# A minibinder against a GntR family regulator

The starting design was a helical minibinder of 92 residues. Its first two helices lay against a GntR family transcriptional regulator from Hyphomicrobiales, mainly along one loop.

Target sequence: MGKADFSPIADTTRRAEIVALLRRAILTGQLEPGQKLNELRISEQMRVSRAPLREAMRELVQEGILTSIPYAGTFVIDVTAKDIDDAYSFNKVMDEFAIEQTWPLRDQRFFDELDRRHETVKQATRALDTTRQIETALQLHGLIYEWADNSVLLDTWQRLTSRLQMYFALHQHARNEPVPAEDVHETYVQLLKGKDMLAAQRHAREHIGLDFEELIAYARSLEQRTSKGGRADRASPARSGPGGS

Starting binder sequence: SDDEDDEDEAKEFAMKQALLELEQKIFQLQKIAEKGGEGAEEAEKLIAEYLAQYRQMYREYFEFKRRRRRRRRASGDDDDDDDRRRRRRRRR

In silico complex, binder last:
Amino acid sequence: MGKADFSPIADTTRRAEIVALLRRAILTGQLEPGQKLNELRISEQMRVSRAPLREAMRELVQEGILTSIPYAGTFVIDVTAKDIDDAYSFNKVMDEFAIEQTWPLRDQRFFDELDRRHETVKQATRALDTTRQIETALQLHGLIYEWADNSVLLDTWQRLTSRLQMYFALHQHARNEPVPAEDVHETYVQLLKGKDMLAAQRHAREHIGLDFEELIAYARSLEQRTSKGGRADRASPARSGPGGS
Amino acid sequence: SDDEDDEDEAKEFAMKQALLELEQKIFQLQKIAEKGGEGAEEAEKLIAEYLAQYRQMYREYFEFKRRRRRRRRASGDDDDDDDRRRRRRRRR
């Protein structure tokens, strides 16, 4: 029972908005891996006080995409080839298991939701909105976890999603990759509606594998240059946009 | 061979550049269509045509990268082929 000091139910949306803006900045490469966040400049640009900004940053630290180093500040995490490989190797096993768990539970509502999420991916692609395409693609792939009736599996997938979103964003910016075509998930969706579970599992393993392999190779090349010589900079500049000249 | 790898790398880069150039064209046409007025209807028609072309070009790009990656694995040139040296003393 202690004393209660009730504040108005007010602006928790301010923290959520700051989190969304910071996450978007990370995913678009405006804040690069290893980059230090300048709290003063950010709070001035967003016209917020530093308290809600620090709370938003703390949330992103707990999520694992920022890291706080005592007396040095808060940074976007570095992403290593090992981190990417660890996430990818586990994601392959999780996808196969999620498909197995969801398979007997598929019904018309599952197929309708699959189609709805597939359409959101297509819309993001047509808009050439890279960040939204990655987000909606992860939501599409997440349906098998949401439907599996396995709370541990779902919780584990949700913890992985932020890292995967960041890894795919790095792939787009580090390699200046084109937005995937709107039909790249067509086979995935059709197999999840079909009768051949093993074919669906094989496709899910391979569907994103090429992107991860390229990102792992890129991360390894950066690490080799860094370990042989000092790095002048914590992060590489983002490449310019597609076709821009 | 090294010559084939150089040619494949150049072709992959060219395919990627063609896709990125088409993205820019679509983006500019989308701006015209959003404004409405003169040219908006023609812009919408071109957007549809270019999105169809983009889909076909992306499929070719993806398959080229996929086949190129498979060839490198088959030849043993993959630089992250997880320690081929350790695997084989266990043959029985």

That target loop ran from Asn176 to Asp183. Binder Leu19, Leu20 and Tyr61 gathered around its Pro178, while binder Glu23 and Tyr54 hydrogen-bonded to its backbone at Val179. Helix 1 also reached target Arg126 and Leu128, and helix 2 extended to target Leu210, Glu213 and Glu214.

All structures were modeled, so every effect on binding is a prediction rather than a measurement. Each variant carried substitutions in the best binder so far, termed the parent.

## The central loop and the Leu128 patch

The first variant was Leu20Ile+Arg55Tyr. Leu20 had rested on target Pro178, and Arg55 had formed a salt bridge with target Glu182. The result was a large predicted loss. No reliable pose emerged, so the contacts could not explain it.

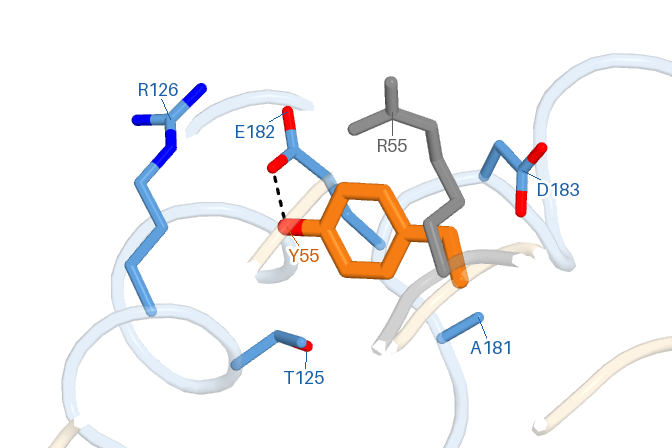
Arg55Tyr, with the old side chain gray, the new one orange, and target residues including Glu182 and Asp183 blue. Dashes in these pictures mark polar contacts in a single prediction; the text counts only contacts that most of the models share.

Glu23Gln+Gln24Ala+Arg55Gln+Asp80Glu altered the same arginine along with Glu23, which touched target Leu128, Pro178 and Val179. The other two residues had no lasting contacts. Predicted binding was essentially unchanged. Gln23 kept the backbone hydrogen bond to target Val179, and Gln55 bonded to the backbone of target Glu182, perhaps offsetting the missing salt bridge.

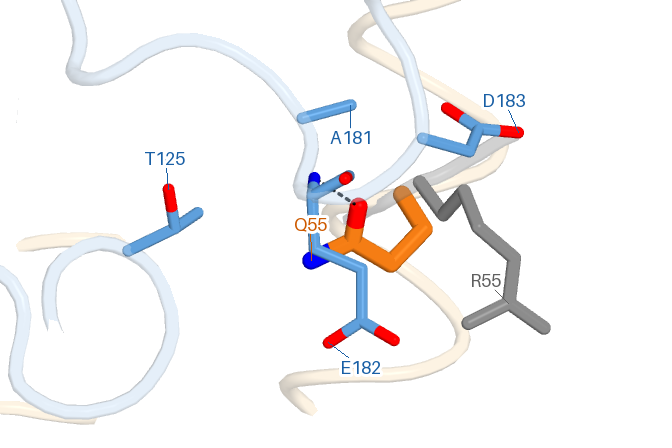
Arg55Gln beside target Ala181, Glu182 and Asp183.

In Glu23Gln+Phe27Leu+Leu51Tyr+Arg59Lys, the substitution at 23 had different companions. Phe27 had grazed target Leu128, Leu51 had lain against target Arg126, and Arg59 had paired with target Asp183. A predicted gain made this variant the parent. Leu27 settled against target Leu128, and Tyr51 added packing and a backbone hydrogen bond at target Glu182, whereas Lys59 found no steady partner. Closer nonpolar fit and the reach of the tyrosine hydroxyl may both have helped, though neither was isolated.

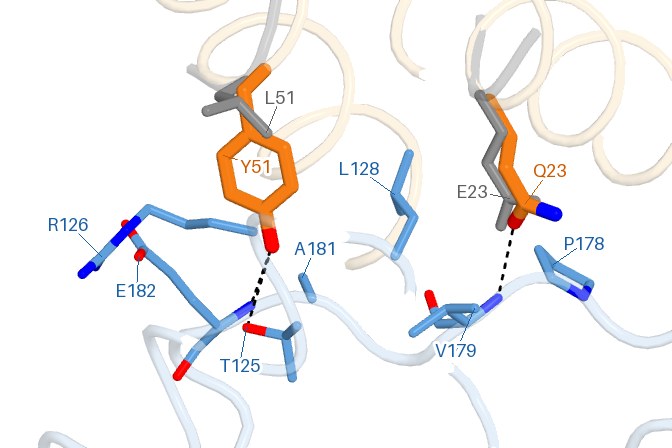
Glu23Gln and Leu51Tyr among target Arg126, Leu128, Val179 and Glu182.

Leu20Val+Gln23Phe replaced the leucine on target Pro178 and the glutamine bonded to target Val179. The predicted loss was large. Both new residues still packed against the loop, but a phenyl ring cannot reproduce an amide's hydrogen bond. Binder Gln30 and Tyr51 also released target Arg126, suggesting that the substitutions disturbed the neighboring patch.

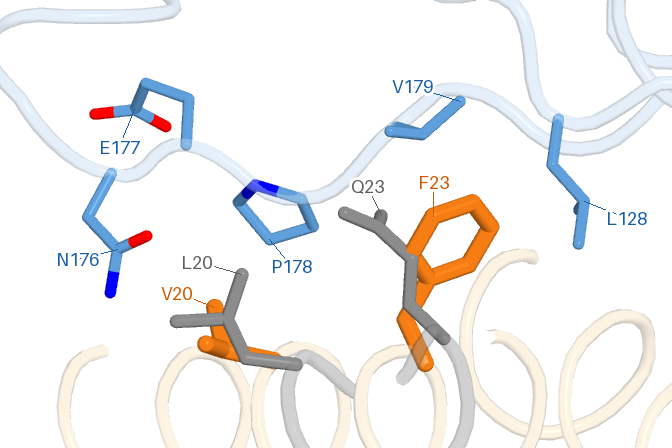
Gln23Phe and Leu20Val with target Leu128, Asn176, Pro178 and Val179.

Next came Leu19Phe+Tyr58Arg+Phe62His+Arg66His. Leu19 had touched target Pro178, and Tyr58 had covered target Pro178, Pro180, Ala181 and Val184. Phe62 and, marginally, Arg66 had met target Leu210. This variant suffered a large predicted loss and could not be placed with confidence. Putting a charge on the nonpolar surface beneath Tyr58 was one possible cause.

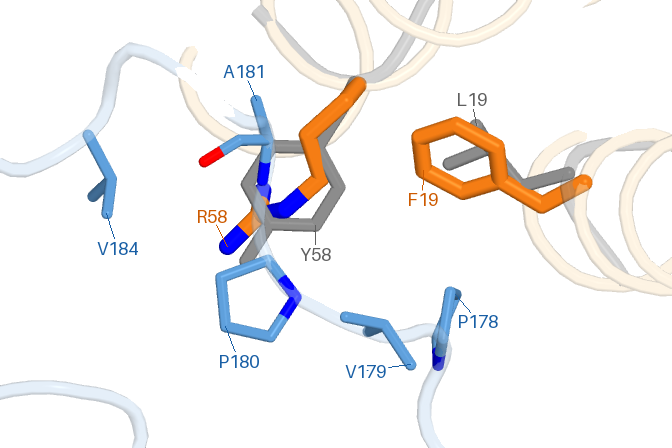
Tyr58Arg and Leu19Phe near target Pro178, Pro180 and Ala181.

Gln23Lys+Tyr51Leu exchanged residues that hydrogen-bonded to the target backbone at Val179 and Glu182, respectively. A predicted loss followed. Lys23 still touched target Leu128, and Leu51 target Arg126, but those hydrogen bonds were gone, suggesting that packing alone did not hold this region as well.

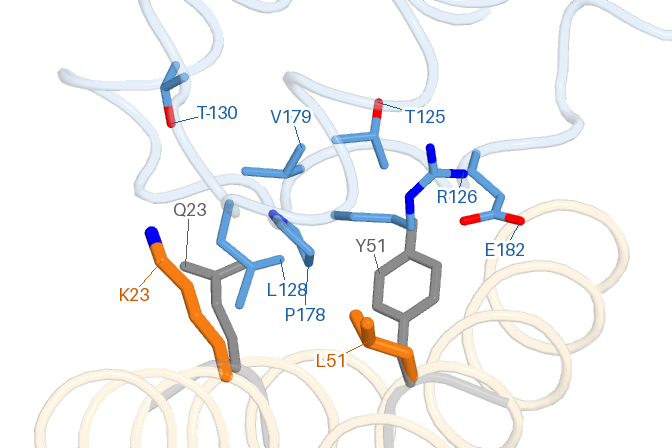
Tyr51Leu and Gln23Lys with target Arg126, Leu128, Val179 and Glu182.

Gln23Ile+Tyr54Leu replaced the side chains bonded to the backbone of target Val179. It brought a large predicted loss, with no dependable pose. Neither aliphatic side chain can form a hydrogen bond, so the loop may have lost its polar anchorage.

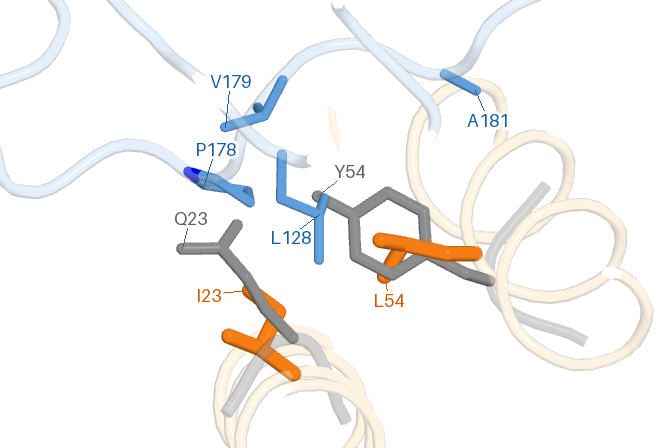
Gln23Ile and Tyr54Leu, laid onto the parent's pose, near target Leu128, Pro178 and Val179.

## The acidic residues in and beside the loop

In Leu19Phe+Arg55Glu, the outgoing leucine had contacted target Pro178 and the arginine had paired with target Glu182. The outcome was a predicted loss. Phe19 stayed on the proline, although binder Leu20 lost contact with it, and Glu55 placed a negative charge beside target Glu182. Repulsion, crowding or both could have been responsible.

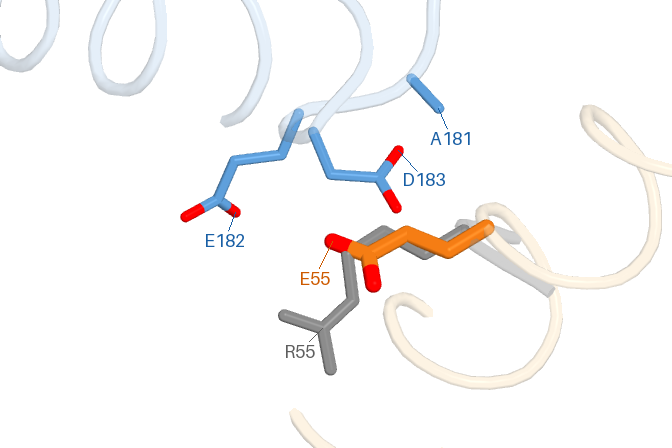
Arg55Glu facing target Ala181, Glu182 and Asp183.

Arg55Gln+Arg84Gln again changed the arginine lying against target Ala181 and Glu182, together with a helix 3 residue that had no stable contact. This pair gave a predicted gain and became the parent. Gln55 kept the packing and hydrogen-bonded to the backbone of target Glu182. Binder Tyr51 switched to that glutamate's side chain, and binder Lys59 formed a salt bridge with target Asp183. Because Arg55Gln had earlier appeared in a neutral variant, any benefit may have depended on these neighbors.

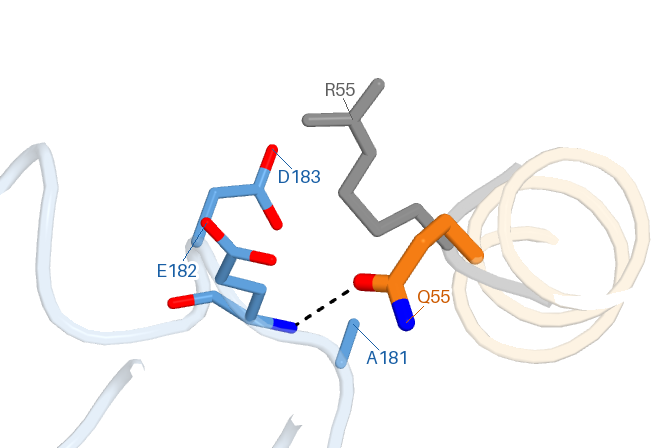
Arg55Gln alongside target Ala181, Glu182 and Asp183.

Gln30Ile+Tyr61Ile+Lys65Arg+Arg73Tyr spanned the interface. Gln30 had bonded to the backbone of target Arg126, and Tyr61 had engaged target Glu177 and Pro178. Lys65 had bridged target Glu177 and Glu214, while Arg73 had only brushed target Glu213. There was a predicted loss, and the pose shifted. Arg65 retained only target Glu177, and the isoleucines gave up the hydrogen bonds, so the cost was probably shared.

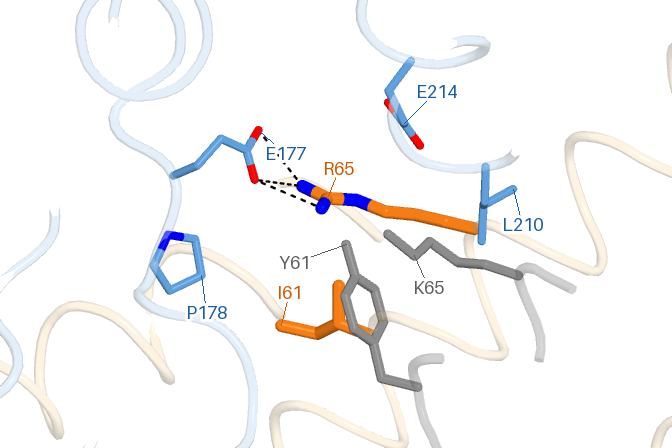
Lys65Arg and Tyr61Ile with target Glu177, Pro178, Leu210 and Glu214.

Glu12Asp+Ile26Thr+Gln55Arg+Asp82Glu restored arginine in place of the glutamine bonded to target Glu182. Glu12 had sat near target Glu214, Ile26 on target Leu128, and Asp82 at the fringe of target Lys92. The combination produced a predicted loss, even though Arg55 formed salt bridges with target Glu182 and Asp183. Glutamine's backbone bond may have suited this setting better, or the smaller, more polar Thr26 may have covered target Leu128 less well.

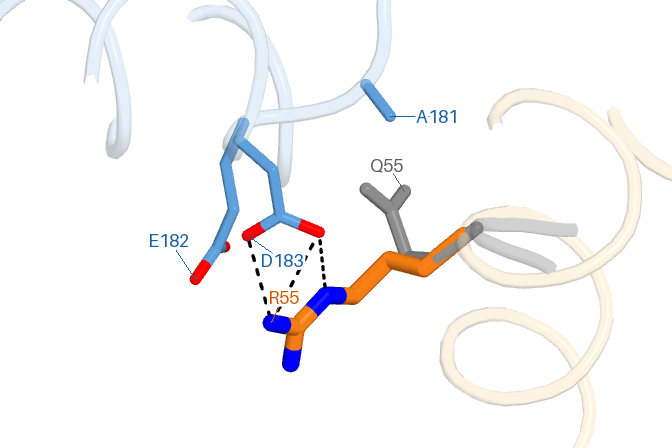
Gln55Arg next to target Ala181, Glu182 and Asp183.

## The loop's proline face

Lys16Arg+Tyr51Leu+Tyr58Phe+Arg85Tyr involved all three helices. Lys16 had bonded to target Glu177 and the backbone of target Arg175, and Tyr51 to target Glu182. Tyr58 had lain along target Pro178 to Ala181, and Arg85 against target Asp85 and Ser89. The variant registered a predicted loss. Phe58 preserved most of the packing and Arg16 the salt bridge, so the likelier causes were the hydrogen bonds lost at binder positions 16 and 51 or the disengagement of Tyr85.

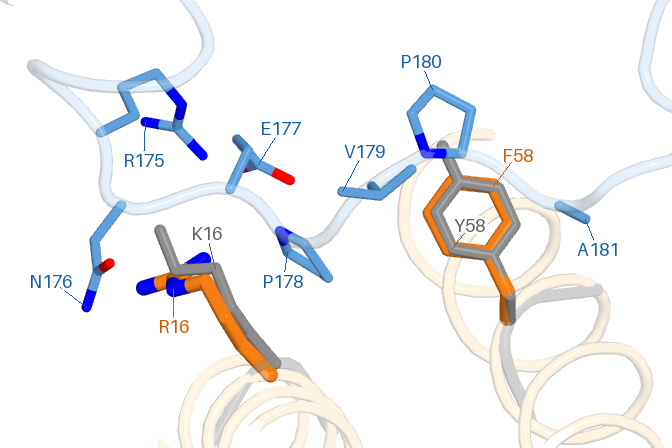
Tyr58Phe and Lys16Arg along target Arg175 to Ala181.

In Leu20Tyr+Tyr58Arg+Lys59Asn+Asp82Gly, the original Leu20 and Tyr58 had shared target Pro178, Lys59 had paired with target Asp183, and Asp82 had scarcely reached the target. A large predicted loss resulted. Arg58 hydrogen-bonded to the loop backbone, but Tyr20 and Asn59 had no steady partners, and the binder shifted, breaking helix 1 contacts with target Arg126, Leu128 and Val179. Both variants containing Arg58 thus fared badly, consistent with a preference for an aromatic ring, although neither isolated it.

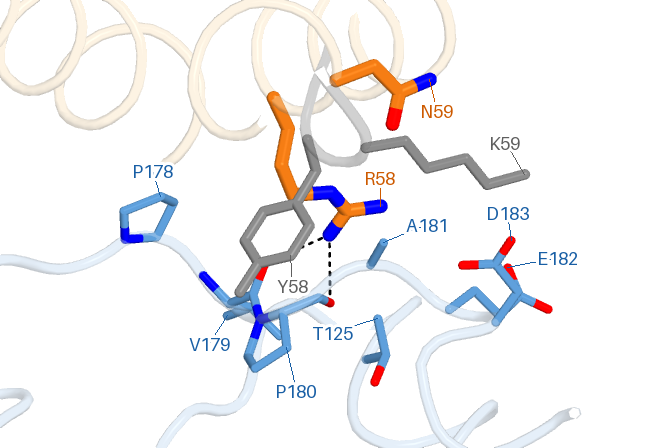
Tyr58Arg and Lys59Asn along target Pro178 to Asp183.

## The edge at target Leu210

Lys31Ala+Phe62Tyr changed a lysine with no persistent contact and the ring resting on target Leu210. Predicted binding stayed about level, and the parent was retained. Tyr62 met the same leucine, and its hydroxyl found no target partner.

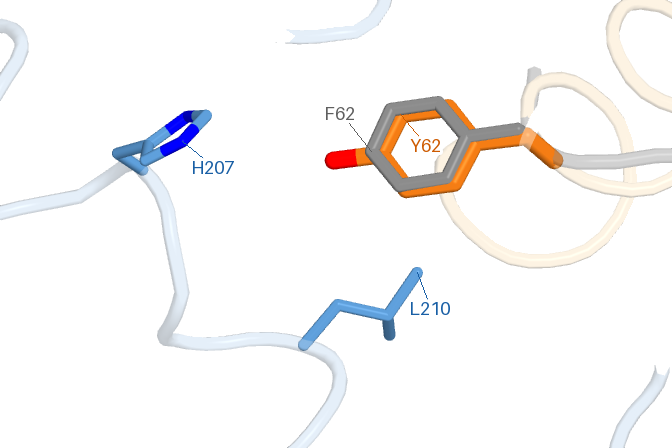
Phe62Tyr near target His207 and Leu210.

Lys11Arg+Phe62Tyr combined that ring substitution with a change at another lysine outside the interface. Neither gain nor loss was predicted. Tyr62 again lay on target Leu210, which appeared to accept either ring, and binder Leu20 lost contact with target Asn176 at no evident cost.

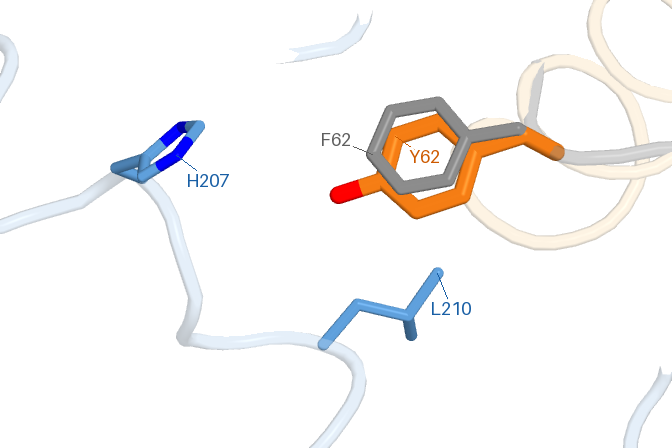
Phe62Tyr in this variant, with target His207 and Leu210.

## The interface as a whole

The best design was the parent established by Arg55Gln+Arg84Gln. It carried Glu23Gln+Phe27Leu+Leu51Tyr+Arg55Gln+Arg59Lys+Arg84Gln and showed a predicted gain over the start, with a confidently modeled interface.

Final binder sequence: SDDEDDEDEAKEFAMKQALLELQQKILQLQKIAEKGGEGAEEAEKLIAEYYAQYQQMYKEYFEFKRRRRRRRRASGDDDDDDDQRRRRRRRR

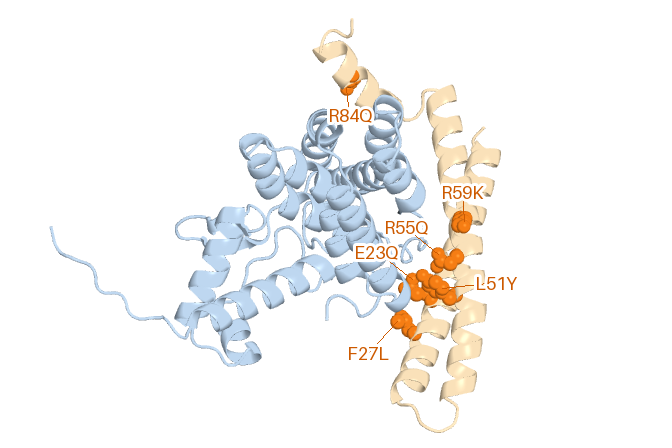
The final complex, with the target pale blue, the binder pale orange, and side chains that differ from the start as orange spheres.

The predictions favored a binder that hydrogen-bonded to the target loop while covering its nonpolar face. Binder Gln23 and Tyr54 held the backbone of target Val179, and binder Tyr51 and Gln55 held target Glu182. Binder leucines at 19 and 20 and tyrosines at 58 and 61 covered the proline face, while aliphatic residues at 26 and 27 met target Leu128. Lysines at binder positions 16, 59 and 65 complemented the surrounding acidic residues, and position 62 tolerated phenylalanine or tyrosine.

Although substitutions were always tested in combination, the predictions argued against giving up the hydrogen bonds at binder positions 23, 51 and 54, replacing Leu20, or placing glutamate at 55 or arginine at 58.